The target was a tyrosine specific protein phosphatases domain-containing protein from the Terrabacteria group.

Target sequence: MQGFYWLIDGVLAGCARPGGRGRREPSASAATEAELDADLLALQERGIGAVLSLTETPLTHGALDRHGLDGLHLPVDDLRAPTPTQLHDALAFIDRQRGLGRRVAVHCLVGQGRTGTVLAAYLIRGGLDASAALREVRAVCPGAVSAAEQERALADFAAARDWIV

Starting nanobody, numbered sequentially along the chain: QVQLVESGGGLVQPGGRLRLSCAASGFTFRLYYMQWYRQSPGTERELVAAISSFGGYTDYGDSVKGRFTISRDNAKTTVYLEMNSLKPEDTATYYCSALGVFDQYWGRGTQVTVSS

This is the structural model for those sequences.
């Protein structure tokens, strides 16, 4: 499984698109079914029970189900930030899966920009400010949160959180 | 010392109502995603209801949606589960859980029995 890292060891991970094999252009030369199945098996072997997909297109229909993986697809264009609604839905999915004892993997194309944004937002929900959350994610994935729009979305998310008691 | 203490369980007739409470202490309550789970003998533990630390987001298991309501009072560090239209299949031990970014805590549970 390419680009795999634990944000929270044994709990919450980021990775590249399963079956993508590090390719930047998954649409024209998308991974074969065998490569996708191999990557999903590798996630299962790490104890992953749920997958949050942030790529423009979902994983192949039925692939997660064949591997007994729960899933959510929240499409975000490359180099863009999830909307506030998408961030809320992403964090609720992570919390639900963790509450059921499942380890969660979040992926985008390479596991850095969009994935790092969701992972940092999760830390902000837990009480970190935006700069601390960025430092934590970048400590395990130096390329995380790779666009200025993504950093601004995190700052906005933290500001909105701070007004709720 | 972290504590989650459930109360309000008991024996109730089908169609009845109960209100569960979970009093929390020993951690920063407002930062935690609060959840109710249940388990009957011979079954897997299942999510009943959950409520976010902020934004008022709630989630419910399919079997209880429309009948149960979760709420929280951050000033009293307490989460509640209002259970209406109770059915025999709601019979279970109900557990309160607090899920933080780096940790998770569980209560000891309270028994709910729905029987005619």

Nothing was measured: all structures and effects on binding are computed predictions.

With p.Tyr33Leu in CDR1, the binder was predicted to bind far better than the starting design. Tyr33 had rested against target Asp95, whereas leucine reached both Asp95 and Gly99. The pose shifted, bringing hydrogen bonds from the binder's Leu31 backbone and Ser53 to target Arg125, and from binder Gln35 to the target's Gly99 backbone. Some packing by binder Tyr37, Tyr57 and Leu99 was lost. The smaller side chain probably let the loops settle into a better position. This variant became the reference, the design on which further mutations were made.

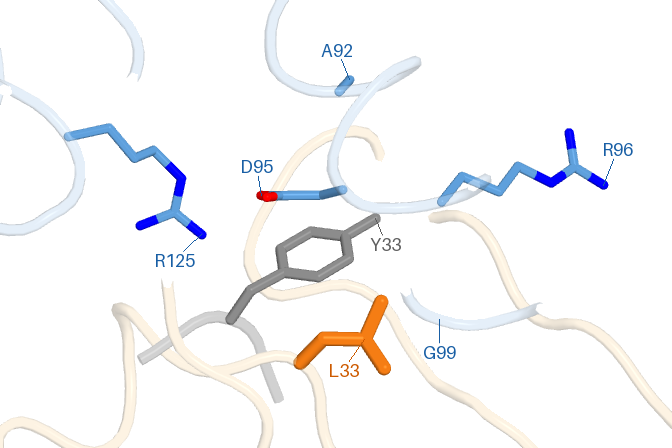
The p.Tyr33Leu site, with the old side chain gray, the new one orange and target residues, including Asp95, Gly99 and Arg125, blue. In every panel, a dashed line is a polar contact in that particular model; the text goes by what most predictions agree on, which may be fewer bonds.

When p.Phe54Met went into CDR2, predicted affinity fell sharply, and the mutation was dropped. Phe54 had lain against the target's helical residues His88, Leu91, Ala92 and Arg125. In the shifted pose, methionine only grazed target Ile164 and Val165, and binder Leu31 and Ser53 lost their hydrogen bonds to target Arg125. A flexible chain apparently could not replace the flat ring.

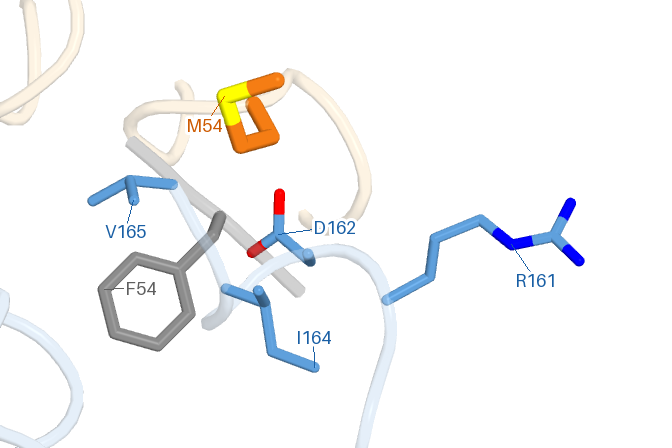
The p.Phe54Met site near target Ile164 and Val165, with the old binder overlaid on the new pose.

The modelled interface for p.Leu31Ile was far worse than that of the reference. This CDR1 residue exchanged its backbone hydrogen bond to target Arg125 for contact with Gly126. The binder moved, and its Phe54 left target His88 and Leu91. Although the lost bond came from the main chain, side-chain shape may have determined where that main chain sat.

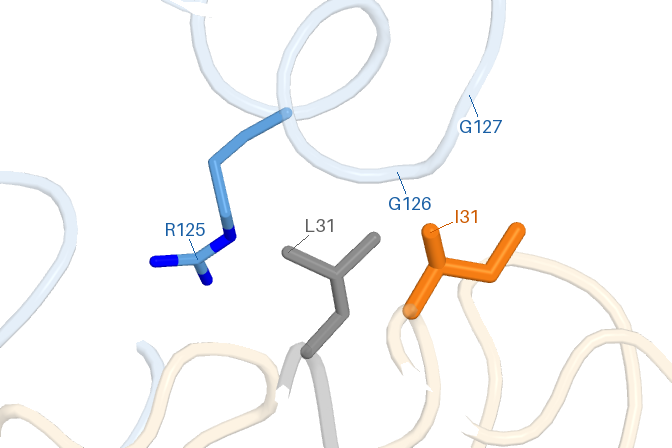
The p.Leu31Ile site beside target Arg125, Gly126 and Gly127.

Carrying p.Tyr57Arg in CDR2, the binder was expected to bind far less well. Tyrosine had covered target Ala92 and Arg96, while arginine met His88 in an altered pose. Binder Asp59 no longer lay against target Arg96, and binder Leu33 and Phe54 also lost contacts. Replacing a ring with a positive charge next to the target's Arg96 was plausibly unfavorable.

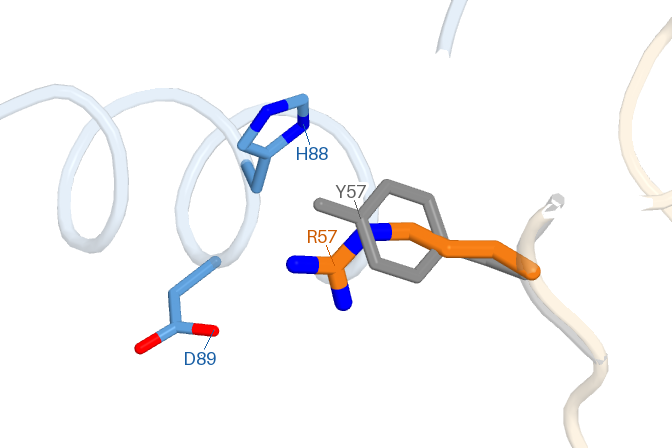
The p.Tyr57Arg site near target His88 and Asp89, with the old binder overlaid on the new pose.

Introducing p.Gln35Leu + p.Val101Trp greatly lowered predicted affinity, and the binder could not be placed reliably. In the reference, Gln35 had hydrogen-bonded to the target's Gly99 backbone, which a leucine side chain cannot do. Val101 in CDR3 had sat against target Tyr122 and Gly126 while its backbone bonded to Arg98, and tryptophan may have been too bulky there. Either mutation could have caused the loss.

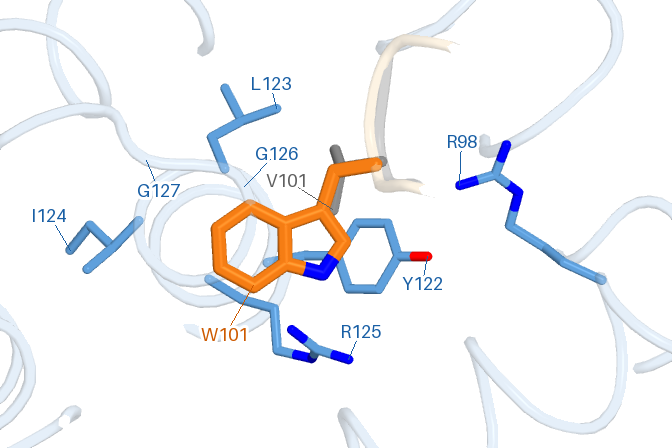
The p.Val101Trp site among target Arg98, Tyr122 and Gly126, with the variant overlaid on the reference pose.

For p.Leu31Trp, the computed interface was much poorer than the reference's. Tryptophan lay on target Gly126 and Gly127 without the backbone hydrogen bond to Arg125. Binder Tyr57 gained a hydrogen bond to target Arg96, but binder Phe54, Asp59 and Phe102 each lost packing. As with isoleucine, a differently shaped hydrophobic residue seemed to disturb the loop's fit.

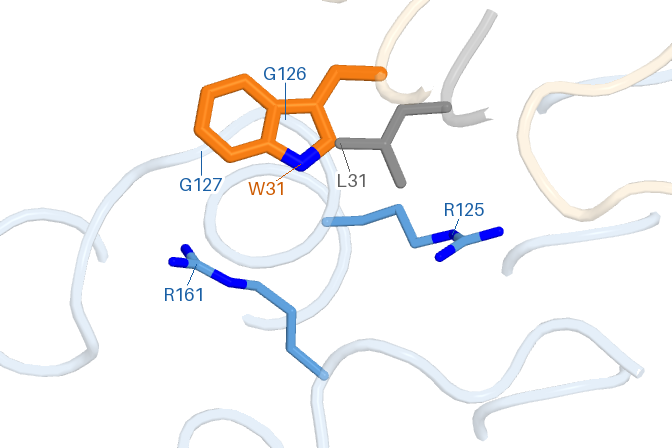
The p.Leu31Trp site beside target Arg125, Gly126 and Gly127.

With p.Gly55Asn in CDR2, the binder was predicted to bind worse. Glycine had only brushed target His88 and Ala92, and asparagine made fuller contact with both, so the contacts did not explain the decline. The loop may need a backbone shape that glycine adopts more easily.

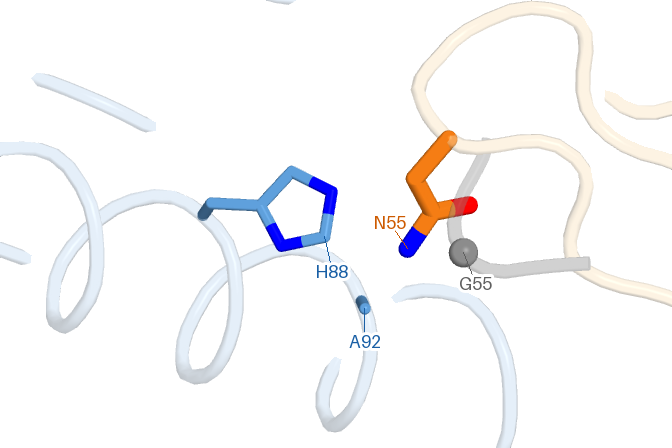
The p.Gly55Asn site facing target His88 and Ala92.

When p.Arg30Tyr + p.Leu99Ser was introduced, modelled affinity dropped steeply, leaving no dependable pose. Arg30 in CDR1 had scarcely reached target Asp162, while Leu99 in CDR3 had leaned on target Arg98. Losing the leucine's nonpolar surface seemed the likelier cause, although the pairing left that unresolved.

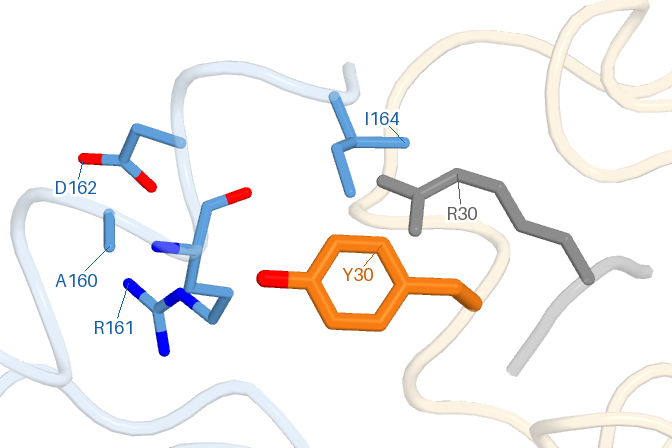
The p.Arg30Tyr site near target Arg161, Asp162 and Ile164.

The predicted interface for p.Leu99Thr + p.Val101Met fell far below that of the reference, and its geometry was uncertain. Both original CDR3 residues had engaged target Arg98, with Val101 also meeting target Tyr122 and Gly126. A shorter, polar threonine or a longer, flexible methionine could each have upset this arrangement.

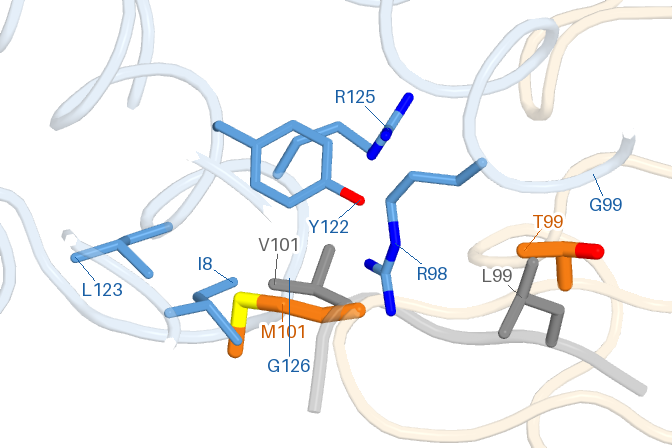
The p.Leu99Thr + p.Val101Met sites with target Arg98, Gly99, Tyr122 and Gly126.

With p.Leu31Trp + p.Phe102Leu in place, binding was expected to be far weaker, and no convincing complex emerged. Phe102 in CDR3 had covered target Leu123, Gly126 and Leu128, a nonpolar patch suited to a broad ring. Because p.Leu31Trp had already done badly alone, losing its bond to target Arg125, this variant did not show whether that ring was necessary.

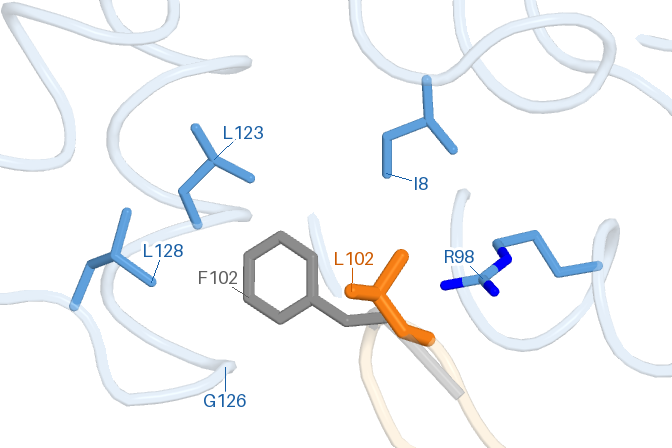
The p.Phe102Leu site beside target Leu123, Gly126 and Leu128.

Putting p.Thr58Ala + p.Val101Ala into the binder cut predicted affinity severely and left its placement unresolved. Thr58 in CDR2 had been only marginally in contact with target Arg96. Trimming Val101 would remove surface facing target Tyr122 and Gly126, making it the stronger suspect, but the mutations were not separated.

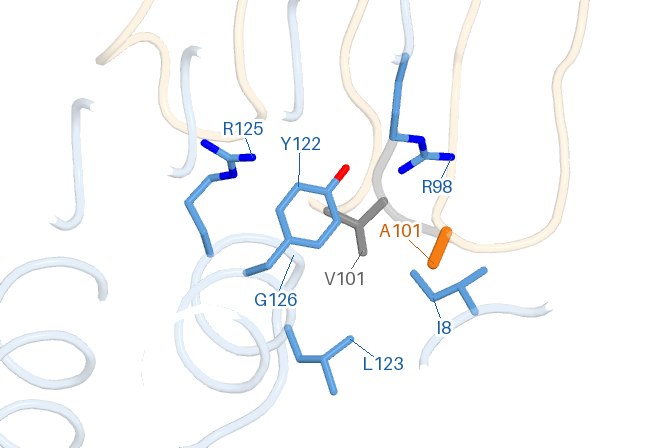
The p.Val101Ala site among target Arg98, Tyr122 and Gly126.

The modelled interface for p.Leu33Tyr + p.Phe54Trp was far worse than the reference's. The restored Tyr33 touched target Asp95 and Arg96 but not Gly99, and Trp54 kept only His88 of the target residues that phenylalanine had met. Binder Tyr37 replaced Gln35 in bonding to the target's Gly99 backbone, and binder Ser53 lost its bond to target Arg125. This partly undid the gains of p.Tyr33Leu, so tryptophan could not be blamed alone.

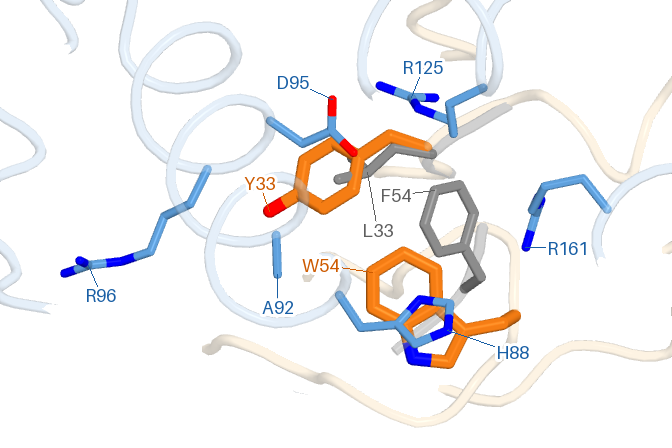
The p.Leu33Tyr + p.Phe54Trp sites near target His88, Asp95 and Arg96, with the old binder overlaid on the new pose.

With p.Phe54Tyr + p.Tyr57Phe, the binder was predicted to bind better. Tyr54 retained target His88, Leu91, Ala92 and Arg125 and added Trp163. Phe57 stayed on target Arg96 while exchanging Ala92 for Asp95. In effect a hydroxyl moved between the CDR2 rings, which may have refined the fit while preserving aromatic packing. Neither mutation could be credited separately, and both were carried forward in the new reference.

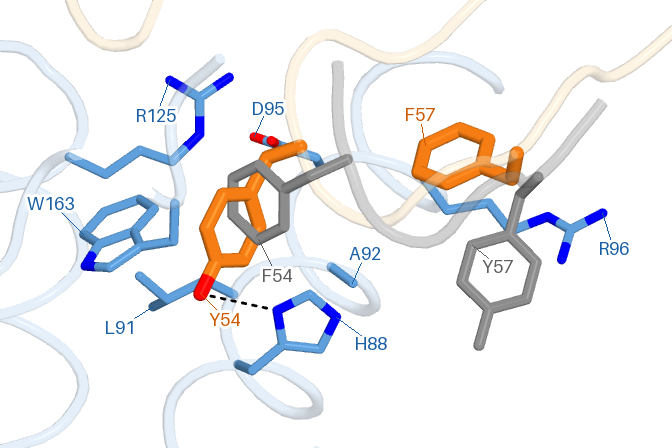
The p.Phe54Tyr + p.Tyr57Phe sites with target His88, Leu91, Ala92, Asp95, Arg96, Arg125 and Trp163.

When p.Tyr54Leu was made in this reference, computed affinity fell heavily, with no trustworthy pose. The tyrosine had spanned target residues from His88 and Leu91 to Arg125 and Trp163. Together with the methionine result, this suggested that hydrophobicity was insufficient and that the site favored the reach and flat face of a ring.

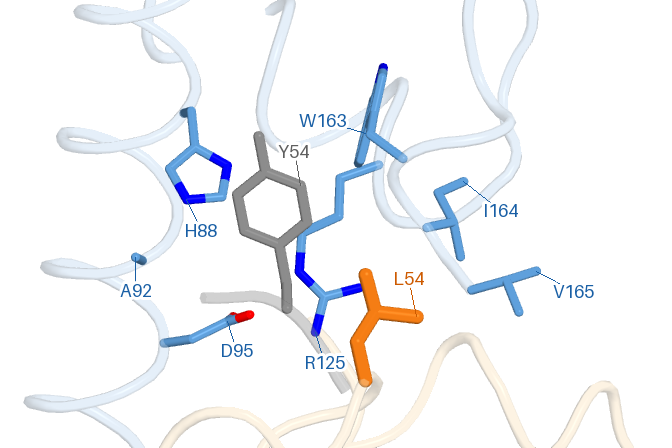
The p.Tyr54Leu site near target His88, Arg125 and Trp163, with the variant overlaid on the reference pose.

For p.Ser53Ile in CDR2, the predicted interface was much worse than that of the reference. Isoleucine still touched target Arg125 but could not make serine's hydrogen bond. Binder Leu31 lost its bond to that arginine and its contact with target Ile164, and binder Tyr54 left target Leu91. A contact gained between binder Leu33 and target Asp95 did not compensate. The arginine appeared to need a small polar partner here.

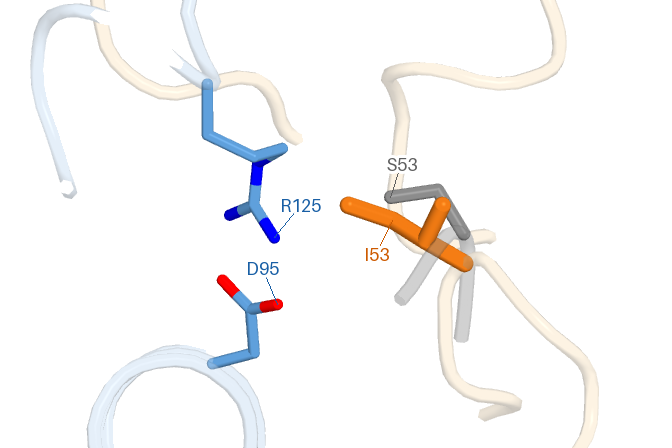
The p.Ser53Ile site beside target Asp95 and Arg125.

Bearing p.Leu99Phe, the binder was expected to bind far more weakly. Leucine had rested on target Arg98, and the variant gave no reliable pose from which to read new contacts. Aromatic rings can stack on arginine, but a rigid ring may not have fitted at this position.

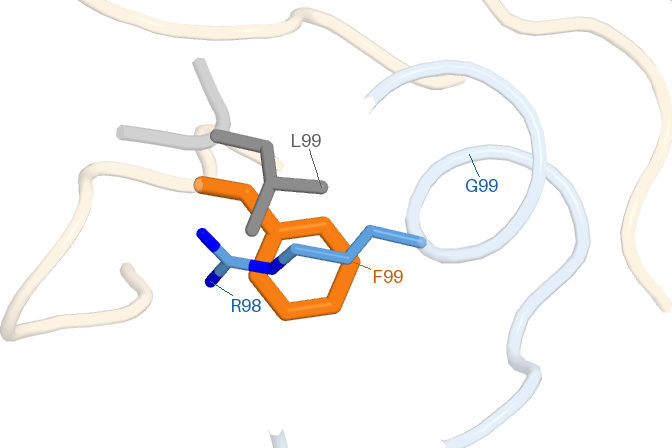
The p.Leu99Phe site facing target Arg98 and Gly99.

When p.Leu99Tyr went in, predicted affinity again dropped far below the reference, and the binding geometry was undetermined. A hydroxyl on the ring offered no rescue. Every replacement tried here was consistent with a preference for a medium-sized aliphatic side chain against target Arg98, though only the aromatic ones were tested alone.

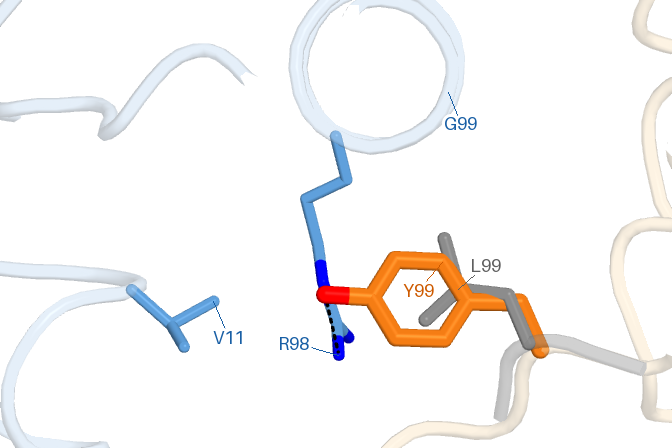
The p.Leu99Tyr site with target Val11, Arg98 and Gly99.

The computed interface for p.Val101Ser was far inferior to the reference's, with no credible placement of the binder. Valine had nestled against target Tyr122, Leu123, Arg125 and Gly126 while its backbone bonded to Arg98. Serine could in principle keep that bond, so the loss probably reflected its smaller, polar side chain.

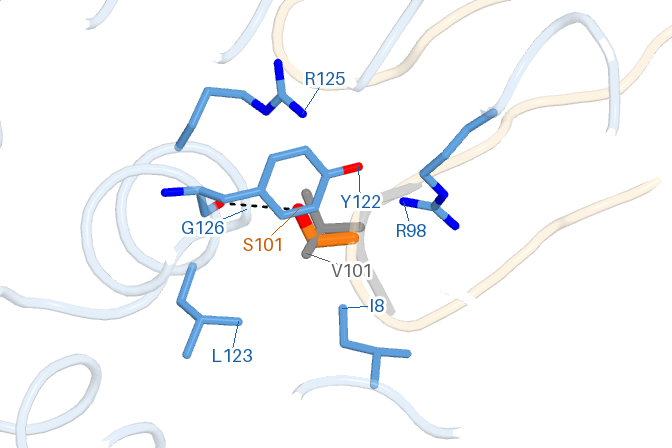
The p.Val101Ser site among target Arg98, Tyr122, Leu123, Arg125 and Gly126.

The best design overall carried p.Tyr33Leu + p.Phe54Tyr + p.Tyr57Phe. Its interface was modelled with confidence, and it was predicted to bind far better than the starting nanobody.

Final sequence: QVQLVESGGGLVQPGGRLRLSCAASGFTFRLYLMQWYRQSPGTERELVAAISSYGGFTDYGDSVKGRFTISRDNAKTTVYLEMNSLKPEDTATYYCSALGVFDQYWGRGTQVTVSS

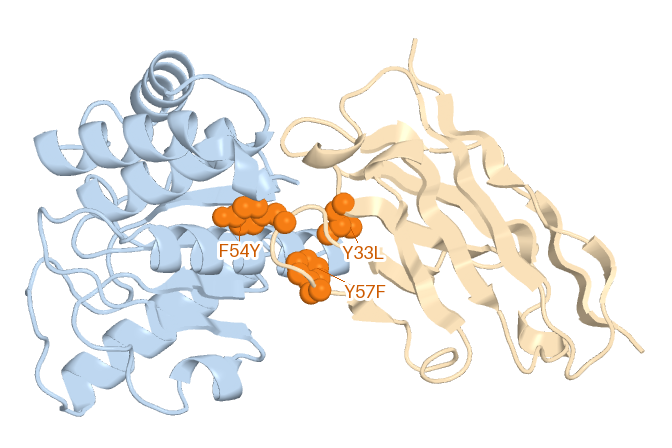
The whole final complex, with the target pale blue, the binder pale orange and the side chains changed by p.Tyr33Leu + p.Phe54Tyr + p.Tyr57Phe as orange spheres.

The predictions favored a binder that combined closely fitted packing on the target's helices with hydrogen bonds to target Arg125, Arg98 and the Gly99 backbone. In CDR1, leucine in place of tyrosine at position 33 gave the clearest gain, accompanied by bonds from the Leu31 backbone and Gln35. In CDR2, they favored a small polar Ser53, glycine at 55 and single aromatic rings at 54 and 57, best as Tyr54 with Phe57. Binder Asp59 formed a salt bridge with target Arg96 but was never varied. In CDR3, they favored aliphatic Leu99 and Val101, with the Gly100 and Val101 backbones holding target Arg98; binder Phe102 covered the neighboring nonpolar patch but was not tested alone.

The changes to avoid, on these predictions, were removing the ring at binder position 54, placing arginine at 57, reshaping Leu31, enlarging Ser53 or Gly55, putting a ring at 99 and making 101 small and polar. Even a substitution that added local contact could be unfavorable, especially when it cost the hydrogen bonds to target Arg125.